User: The target is a Paraglaciecola protein containing a putative pyridoxamine 5'-phosphate oxidase domain.

Target sequence: MIAFKHIKNLVKNSLYCSISTIQDNLPHCSPIGSVYLESTQQGYYLEMFSTAVKKAQSANPNGCILVVNTSIIFWLKSLIRGKFATPPAVRLLVEFGDRRAANDLEQSRFRKKVNIFKRFKGHKVLWSNPSHVREFYVLKIIPVSLGKMTQVDYNQ

Starting nanobody, numbered sequentially: QVQLQESGGGLVQAGGSLRLSCAASGRTVSDLDMGWFRQAPGKEREFVATVYARDGNIVYADFVKGRFTLSRDNAKNMVYLQMNSLKPEDTAVYYCGASKYYSPRPRSELYDYWGQGTQVTVSS

Structure prediction before any mutation:
């Protein structure tokens, strides 16, 4: 069992995620920007460049979002200690919902998250206009196990 | 490994009541999302009620709200479904299911462990 605060923190510390969808009975995997969980039951992610979900959604709206802690410091500390103090990753089984214009709060959250890269040319090109979000509904939250380094529970 | 065993099914007249029981072994019921599903002949297995491990919240399908009550007994490692005001359309095999991971939108394909089912028949 993973306490929701650890899932929220993992999502917060994830700069990018992977989406899996089903297209023509075959898996398809695409990168997306960061995910935001509004609750244990639903969330959204910024969908500025991907059309893969739109194609898959007409046939099968189900998919999976892999969320990994992307902090190098987190991984280094975990390797030194031989233990992950918080979950290193989770899989979110989801049903994809509507693509819609991002509201001011959603745009602000994203801009704050990528602010660390504001001095780079790529920041302006890639992340300056977070125009749309894709809503999703959580079907199941599956912890990623990395052997003995992952704890049985993260309930505190 | 988790094993689930249902009991308490049977024949009852419309308007009557039954209490279904699910005995779990292998894990504590408080560590699992535990739910009831039903399957009528020729139909898909459909969600009835579930209790989530993380917060103890209980969710019911729209068609059974107000008539059925789900409860847990952690000391006996049991889950119950009290079914009141039964209707002929409630006739089905009732299955106890469990998920080891949080499944906020309960679907039968997302649950990991199942009992054998217990028949509930409601006569008019």
């Amino acid at each position: 069992m993973i306490a929701f605060k650890h899932i929220k923190n993992l999502v917060k510390n994830s700069l990018y995620c992977s989406i899996s969808t089903i297209q023509d009975n075959l898996p398809h995997c695409s990168p997306i920007g960061s995910v935001y969980l509004e609750s244990t039951q639903q969330g959204y992610y910024l969908e500025m460049f991907s059309t893969a979900v739109k194609k898959a959604q007409s046939a099968n709206p189900n998919g999976c979002i892999l969320v990994v802690n992307t902090s190098i410091i987190f991984w280094l500390k975990s390797l030194i200690r031989g233990k992950f103090a918080t979950p290193p990753a989770v899989r979110l089984l989801v049903e994809f919902g509507d693509r819609r214009a991002a509201n001011d709060l959603e745009q602000s959250r994203f801009r704050k998250k990528v602010n660390i890269f504001k001095r780079f040319k790529g920041h302006k090109v890639l992340w300056s206009n977070p125009s749309h979000v894709r809503e999703f509904y959580v079907l199941k939250i599956i912890p990623v196990s990395l052997g003995k380094m992952t704890q049985v529970d993260y309930n505190q | 490994q988790v094993q689930l065993q249902e009991s308490g099914g049977g024949l009852v007249q419309a308007g009557g009541s039954l209490r279904l029981s699910c005995a779990a072994s292998g894990r504590t019921v408080s560590d699992l999302d535990m739910g009831w599903f039903r399957q009528a002949p020729g139909k898909e297995r459909e969600f009835v009620a579930t209790v989530y491990a993380r917060d103890g919240n209980i969710v019911y399908a729209d068609f059974v709200k107000g008539r059925f009550t789900l409860s847990r007994d952690n000391a006996k490692n049991m889950v119950y479904l009290q079914m009141n005001s039964l209707k002929p359309e409630d006739t089905a095999v009732y299955y106890c299911g469990a998920s080891k991971y949080y499944s906020p939108r309960p679907r039968s394909e997302l649950y990991d462990y199942w009992g054998q089912g217990t028949q509930v028949t409601v006569s008019s």

Every structure here is a computed model, and every binding outcome a prediction rather than a measurement.

What do A53L and R107N do to the binder in the first trial?

Model: Predicted binding is far weaker, so the starting design remains the baseline. There, A53 in CDR2 only grazes target M1, while R107 in CDR3 forms a salt bridge with target E95, hydrogen-bonds to N62 and rests against L139. The variant cannot be placed reliably. Short, neutral asparagine cannot replace that salt bridge, a plausible cause, though the larger leucine may contribute.

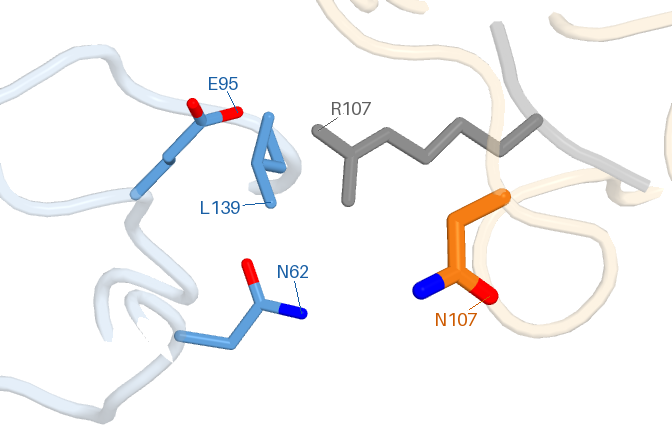
R107N is shown with the old side chain in gray, the new one in orange and target N62, E95 and L139 in blue. Here and below, any dashes link polar atoms that lie close in one sampled model; the text goes by what most predictions agree on, which may be fewer bonds.

User: What about S99E with Y102S?

Model: This pair comes out far behind in the prediction. In the baseline's CDR3, S99 hydrogen-bonds to target K140. Binder Y102 lies against target T40 and I141, hydrogen-bonding to the former and pairing backbones with the latter. No dependable new pose emerges. Serine could still pair backbones, so losing the ring may matter more, but S99E could also be responsible.

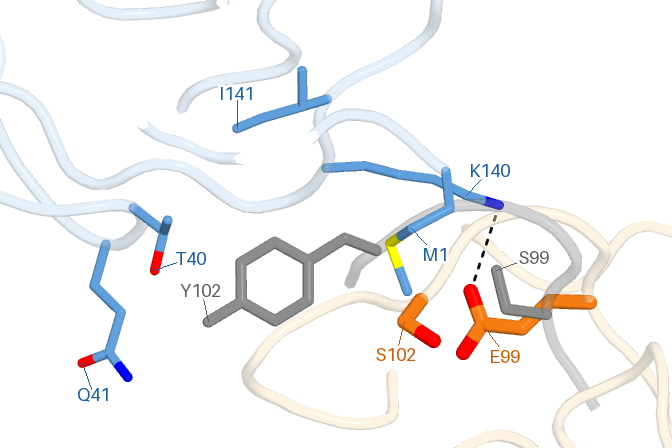
Y102S and S99E appear with target M1, T40, Q41, K140 and I141.

User: How do R107K and D112Y fare?

Model: The variant is much less likely to bind, by the model, and its placement is uncertain. Both CDR3 positions form salt bridges in the baseline, R107 with target E95 and D112 with target K140. Lysine keeps the positive charge with a different reach and geometry, while tyrosine removes the negative charge. Disturbing either pairing could explain the drop.

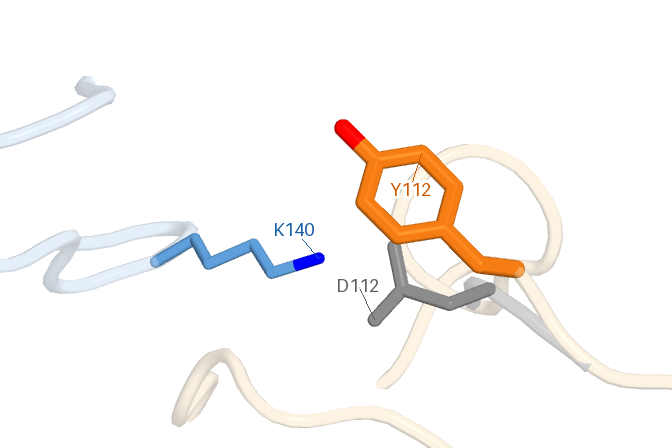
D112Y is overlaid on the baseline pose beside target K140.

User: And Y101L together with L110W?

Model: They are predicted to be very damaging. In the baseline's CDR3, Y101 lies across target K140, I142 and P143, while L110 touches target L139 and hydrogen-bonds through its backbone to K140. Leucine may cover less surface than the tyrosine ring, and tryptophan may be too bulky, but there is no trustworthy pose to check either idea.

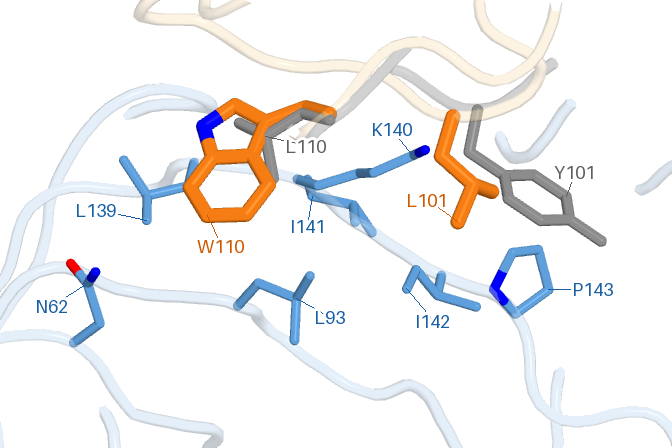
Y101L and L110W are laid onto the baseline pose near target L139, K140, I142 and P143.

User: What if Y101L is paired with S99G?

Model: Predicted binding is again far weaker, with no settled pose. Glycine removes the hydroxyl that S99 offers target K140 and may loosen the loop. Leucine again replaces the ring covering target K140, I142 and P143. Two losses sharing Y101L suggest that ring matters, although neither isolates it.

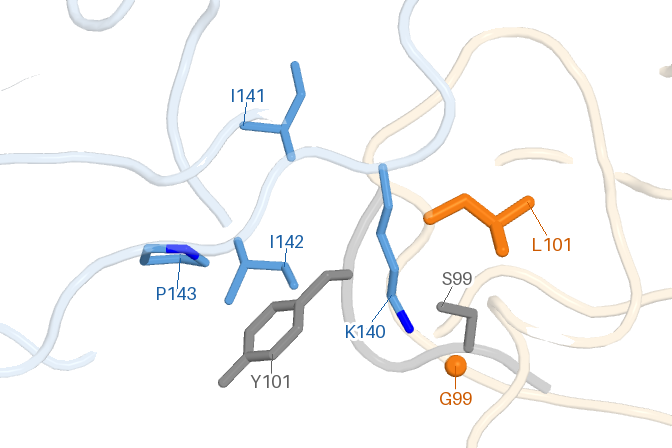
Y101L and S99G are superimposed on the baseline pose alongside target K140 through P143.

User: What happens with R105W and R107L?

Model: The design is predicted to bind much worse. Baseline R105, in CDR3, leans on target Y137 and L139, and R107 pairs with target E95. The new contacts cannot be assigned. Hydrophobic side chains might seem suited to target L139, but leucine offers neither charge for E95 nor a side-chain hydrogen bond for N62, and tryptophan may fit poorly.

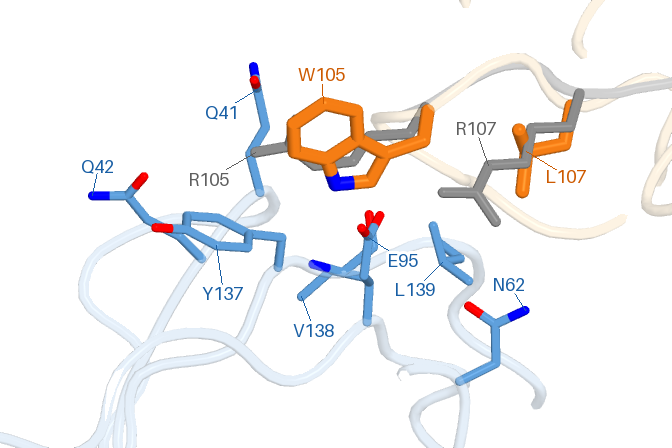
R105W and R107L are placed on the baseline pose near target N62, E95, Y137 and L139.

User: How does S99N with R107H compare?

Model: It comes out behind in the prediction, so the baseline stands. Asparagine could in principle replace the hydrogen bond from S99 to target K140, but the model finds no convincing pose. Histidine is shorter than arginine and mostly neutral, making it a poor partner for target E95. The losses so far point toward keeping R107, though each involves a second change.

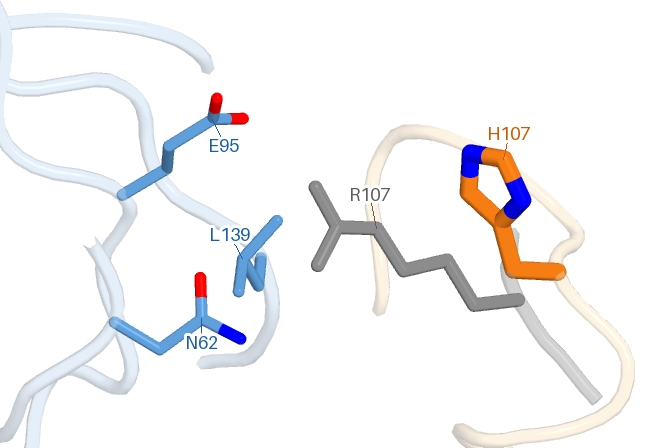
R107H is shown beside target N62, E95 and L139.

User: What do R54E and R105Y give?

Model: Predicted binding is stronger, and both changes enter the baseline. In CDR2, R54's hydrogen bond to the backbone of target I2 gives way to one from E54 to target T40. Y105 keeps the contacts with target Y137 and L139, adds Q41 and V138, and hydrogen-bonds to the Q41 backbone.

Elsewhere, binder D31 gains a hydrogen bond to the backbone of target M1, and binder D33 and A53 settle against that methionine. Binder S99 loses its bond to target K140, and P104 leaves target V138 and L139. The broader fit may outweigh these losses, but neither change can take sole credit.

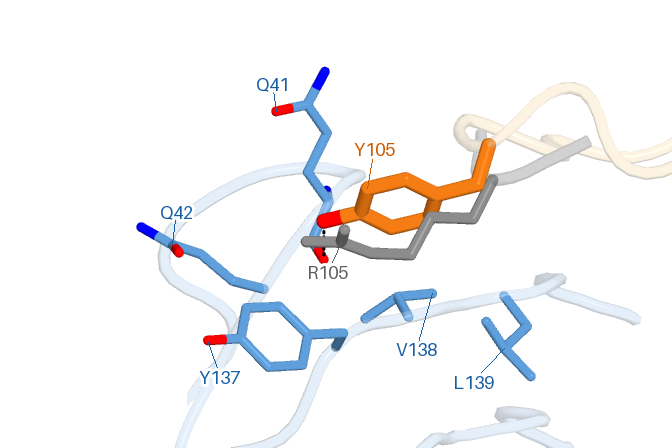
R105Y appears among target Q41, Q42, Y137, V138 and L139.

User: What is the result of K100E with Y102F?

Model: The pair falls far behind the new baseline in the prediction. K100, in CDR3, only brushes target M1. Y102 now contacts target M1, I7, T40 and I141 and hydrogen-bonds to the backbones of I2 and F4. Phenylalanine lacks the hydroxyl for those bonds, while K100E reverses a charge. Without a reliable pose, either could be the cause.

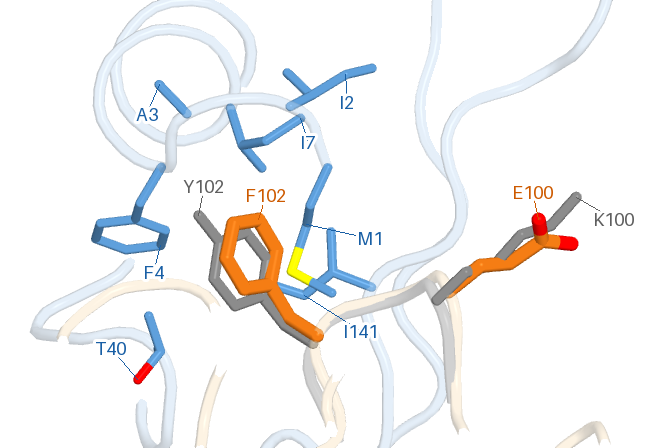
Y102F and K100E are drawn with target M1 through F4, I7, T40 and I141.

User: And Y102Q with D112Q?

Model: By the model, this variant is far less likely to bind, and its contacts are unresolved. Glutamine at 102 puts a flexible polar group where a ring meets the target's hydrophobic M1, I7 and I141. At 112 it removes the charge paired with target K140. Both are plausible costs.

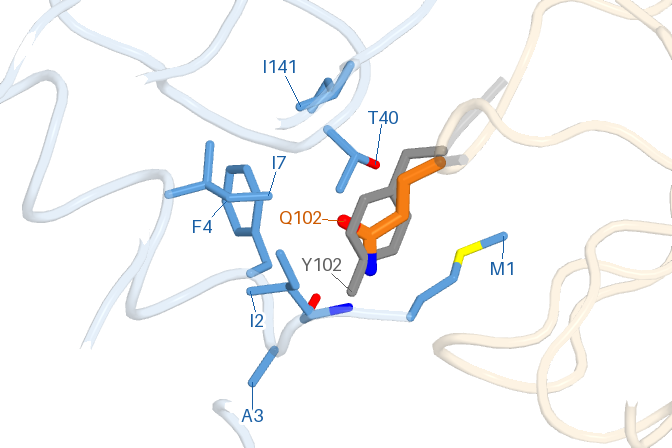
Y102Q is overlaid on the baseline pose near target M1, I2, F4, I7, T40 and I141.

User: How about D33M and P104T?

Model: That design is predicted to bind worse and is dropped. D33 in CDR1 rests against target M1, whereas M33 hardly reaches it. In CDR3, P104 touches target T40 and Q41. T104 keeps Q41, hydrogen-bonds to the backbone of target V138 and pairs backbones with L139, perhaps using the amide hydrogen that proline lacks. However, binder Y105 loses its hold on target Q41 and Y137. New hydrogen bonds may not repay a disturbed neighbor and a less rigid loop.

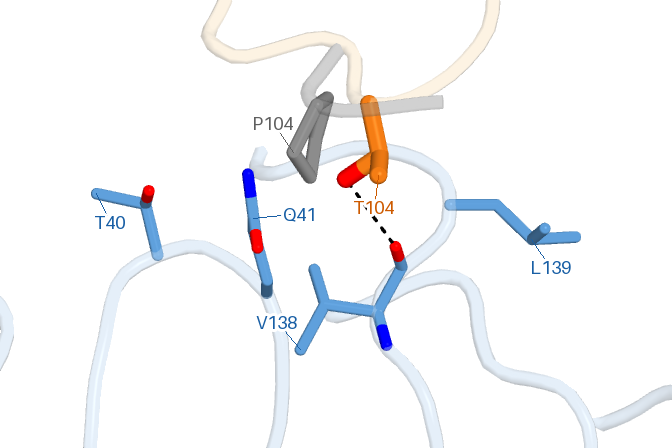
P104T is shown with target T40, Q41, V138 and L139.

User: What do Y102F and Y105F do together?

Model: They are predicted to be highly damaging, leaving no clear pose. Both rings remain, but their hydroxyls go. In the baseline, Y102 hydrogen-bonds to the target backbone at I2 and F4, and Y105 does so at Q41. Losing these bonds without a compensating improvement in fit is one possible explanation.

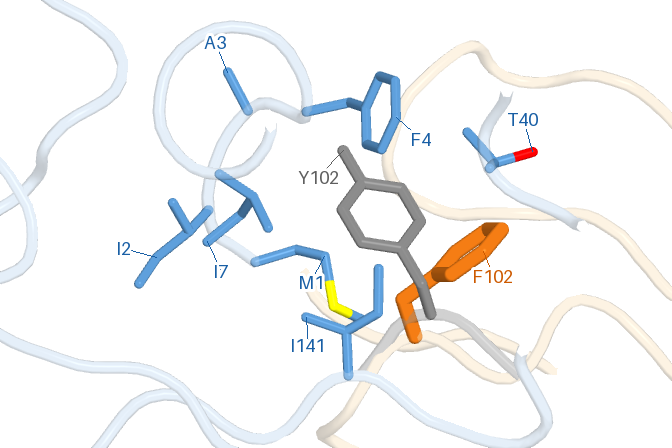
Y102F appears beside target M1 through F4, I7, T40 and I141.

User: And Y105F combined with D33F?

Model: Predicted binding is much weaker, and the binder's position is uncertain. D33F puts a large ring where a small acid touches target M1, while Y105F again removes the hydroxyl available to target Q41. Phenylalanine at 105 now features in two large losses, which suggests it suits this site poorly, though its partners may share the blame.

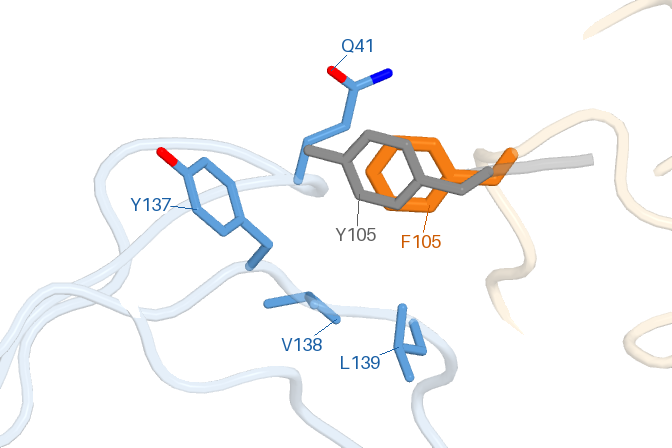
Y105F is drawn with target Q41, Y137, V138 and L139.

User: What about Y102F with Y105M?

Model: This combination comes out ahead in the prediction and becomes the baseline. F102 trades tyrosine's hydrogen bonds to target I2 and F4 for nonpolar contact with those residues, keeping M1, I7, T40 and the backbone pairing with I141. M105 touches only target L139, yet binder P104 regains target V138 and L139. Binder D31 now nestles against target M1 as D33 lets go.

Flexible methionine may let the loop settle in a way a ring does not. The hydroxyl at 102 is evidently dispensable in this model, and the outcome with Y102F depends on the accompanying change.

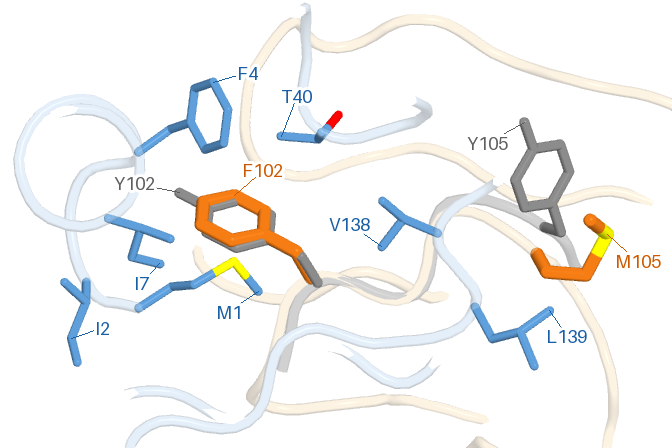
Y102F and Y105M are shown with target M1, I2, F4, I7, T40, V138 and L139.

User: How do S108A and E109Y fare?

Model: They are predicted to be advantageous, and both are kept. Neither original CDR3 residue has a steady target contact. A108 has none either, and Y109 only skims target L139, so the contacts do not explain the gain.

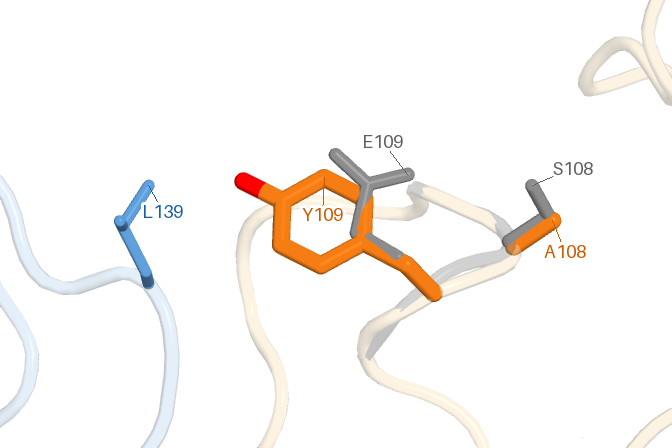
E109Y and S108A appear with target L139.

User: Which design is best overall?

Model: The current baseline, predicted to bind far better than the start, with a confidently modelled interface. Its net changes are R54E, Y102F, R105M, S108A and E109Y.

Final sequence: QVQLQESGGGLVQAGGSLRLSCAASGRTVSDLDMGWFRQAPGKEREFVATVYAEDGNIVYADFVKGRFTLSRDNAKNMVYLQMNSLKPEDTAVYYCGASKYFSPMPRAYLYDYWGQGTQVTVSS

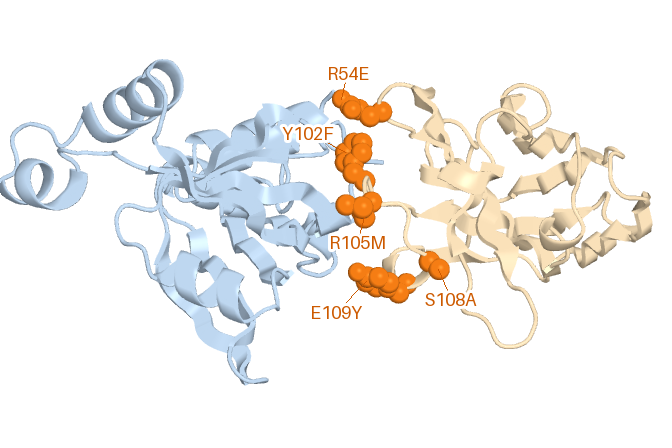
The final complex shows the target in pale blue and the binder in pale orange, with side chains that differ from the start as orange spheres.

User: What does this target want from a binder?

Model: The predictions favor a CDR3 lying along the target strand from V138 to P143. Binder Y101 supplies a ring over target K140, I142 and P143. An aromatic residue at 102 pairs backbones with target I141 and reaches the hydrophobic M1, I2, F4 and I7. Nonpolar binder residues P104, M105 and L110 gather around target L139, while D31 and A53 meet target M1. Charge is matched by binder R107 against target E95 and binder D112 against target K140. The favored design also carries E54, A108 and Y109, without clear contact roles in the final model.

The predictions disfavor replacing R107, neutralizing D112, removing the rings at 101 or 102, and placing phenylalanine at 105. Because every trial combines changes, these preferences are inferred from pairs.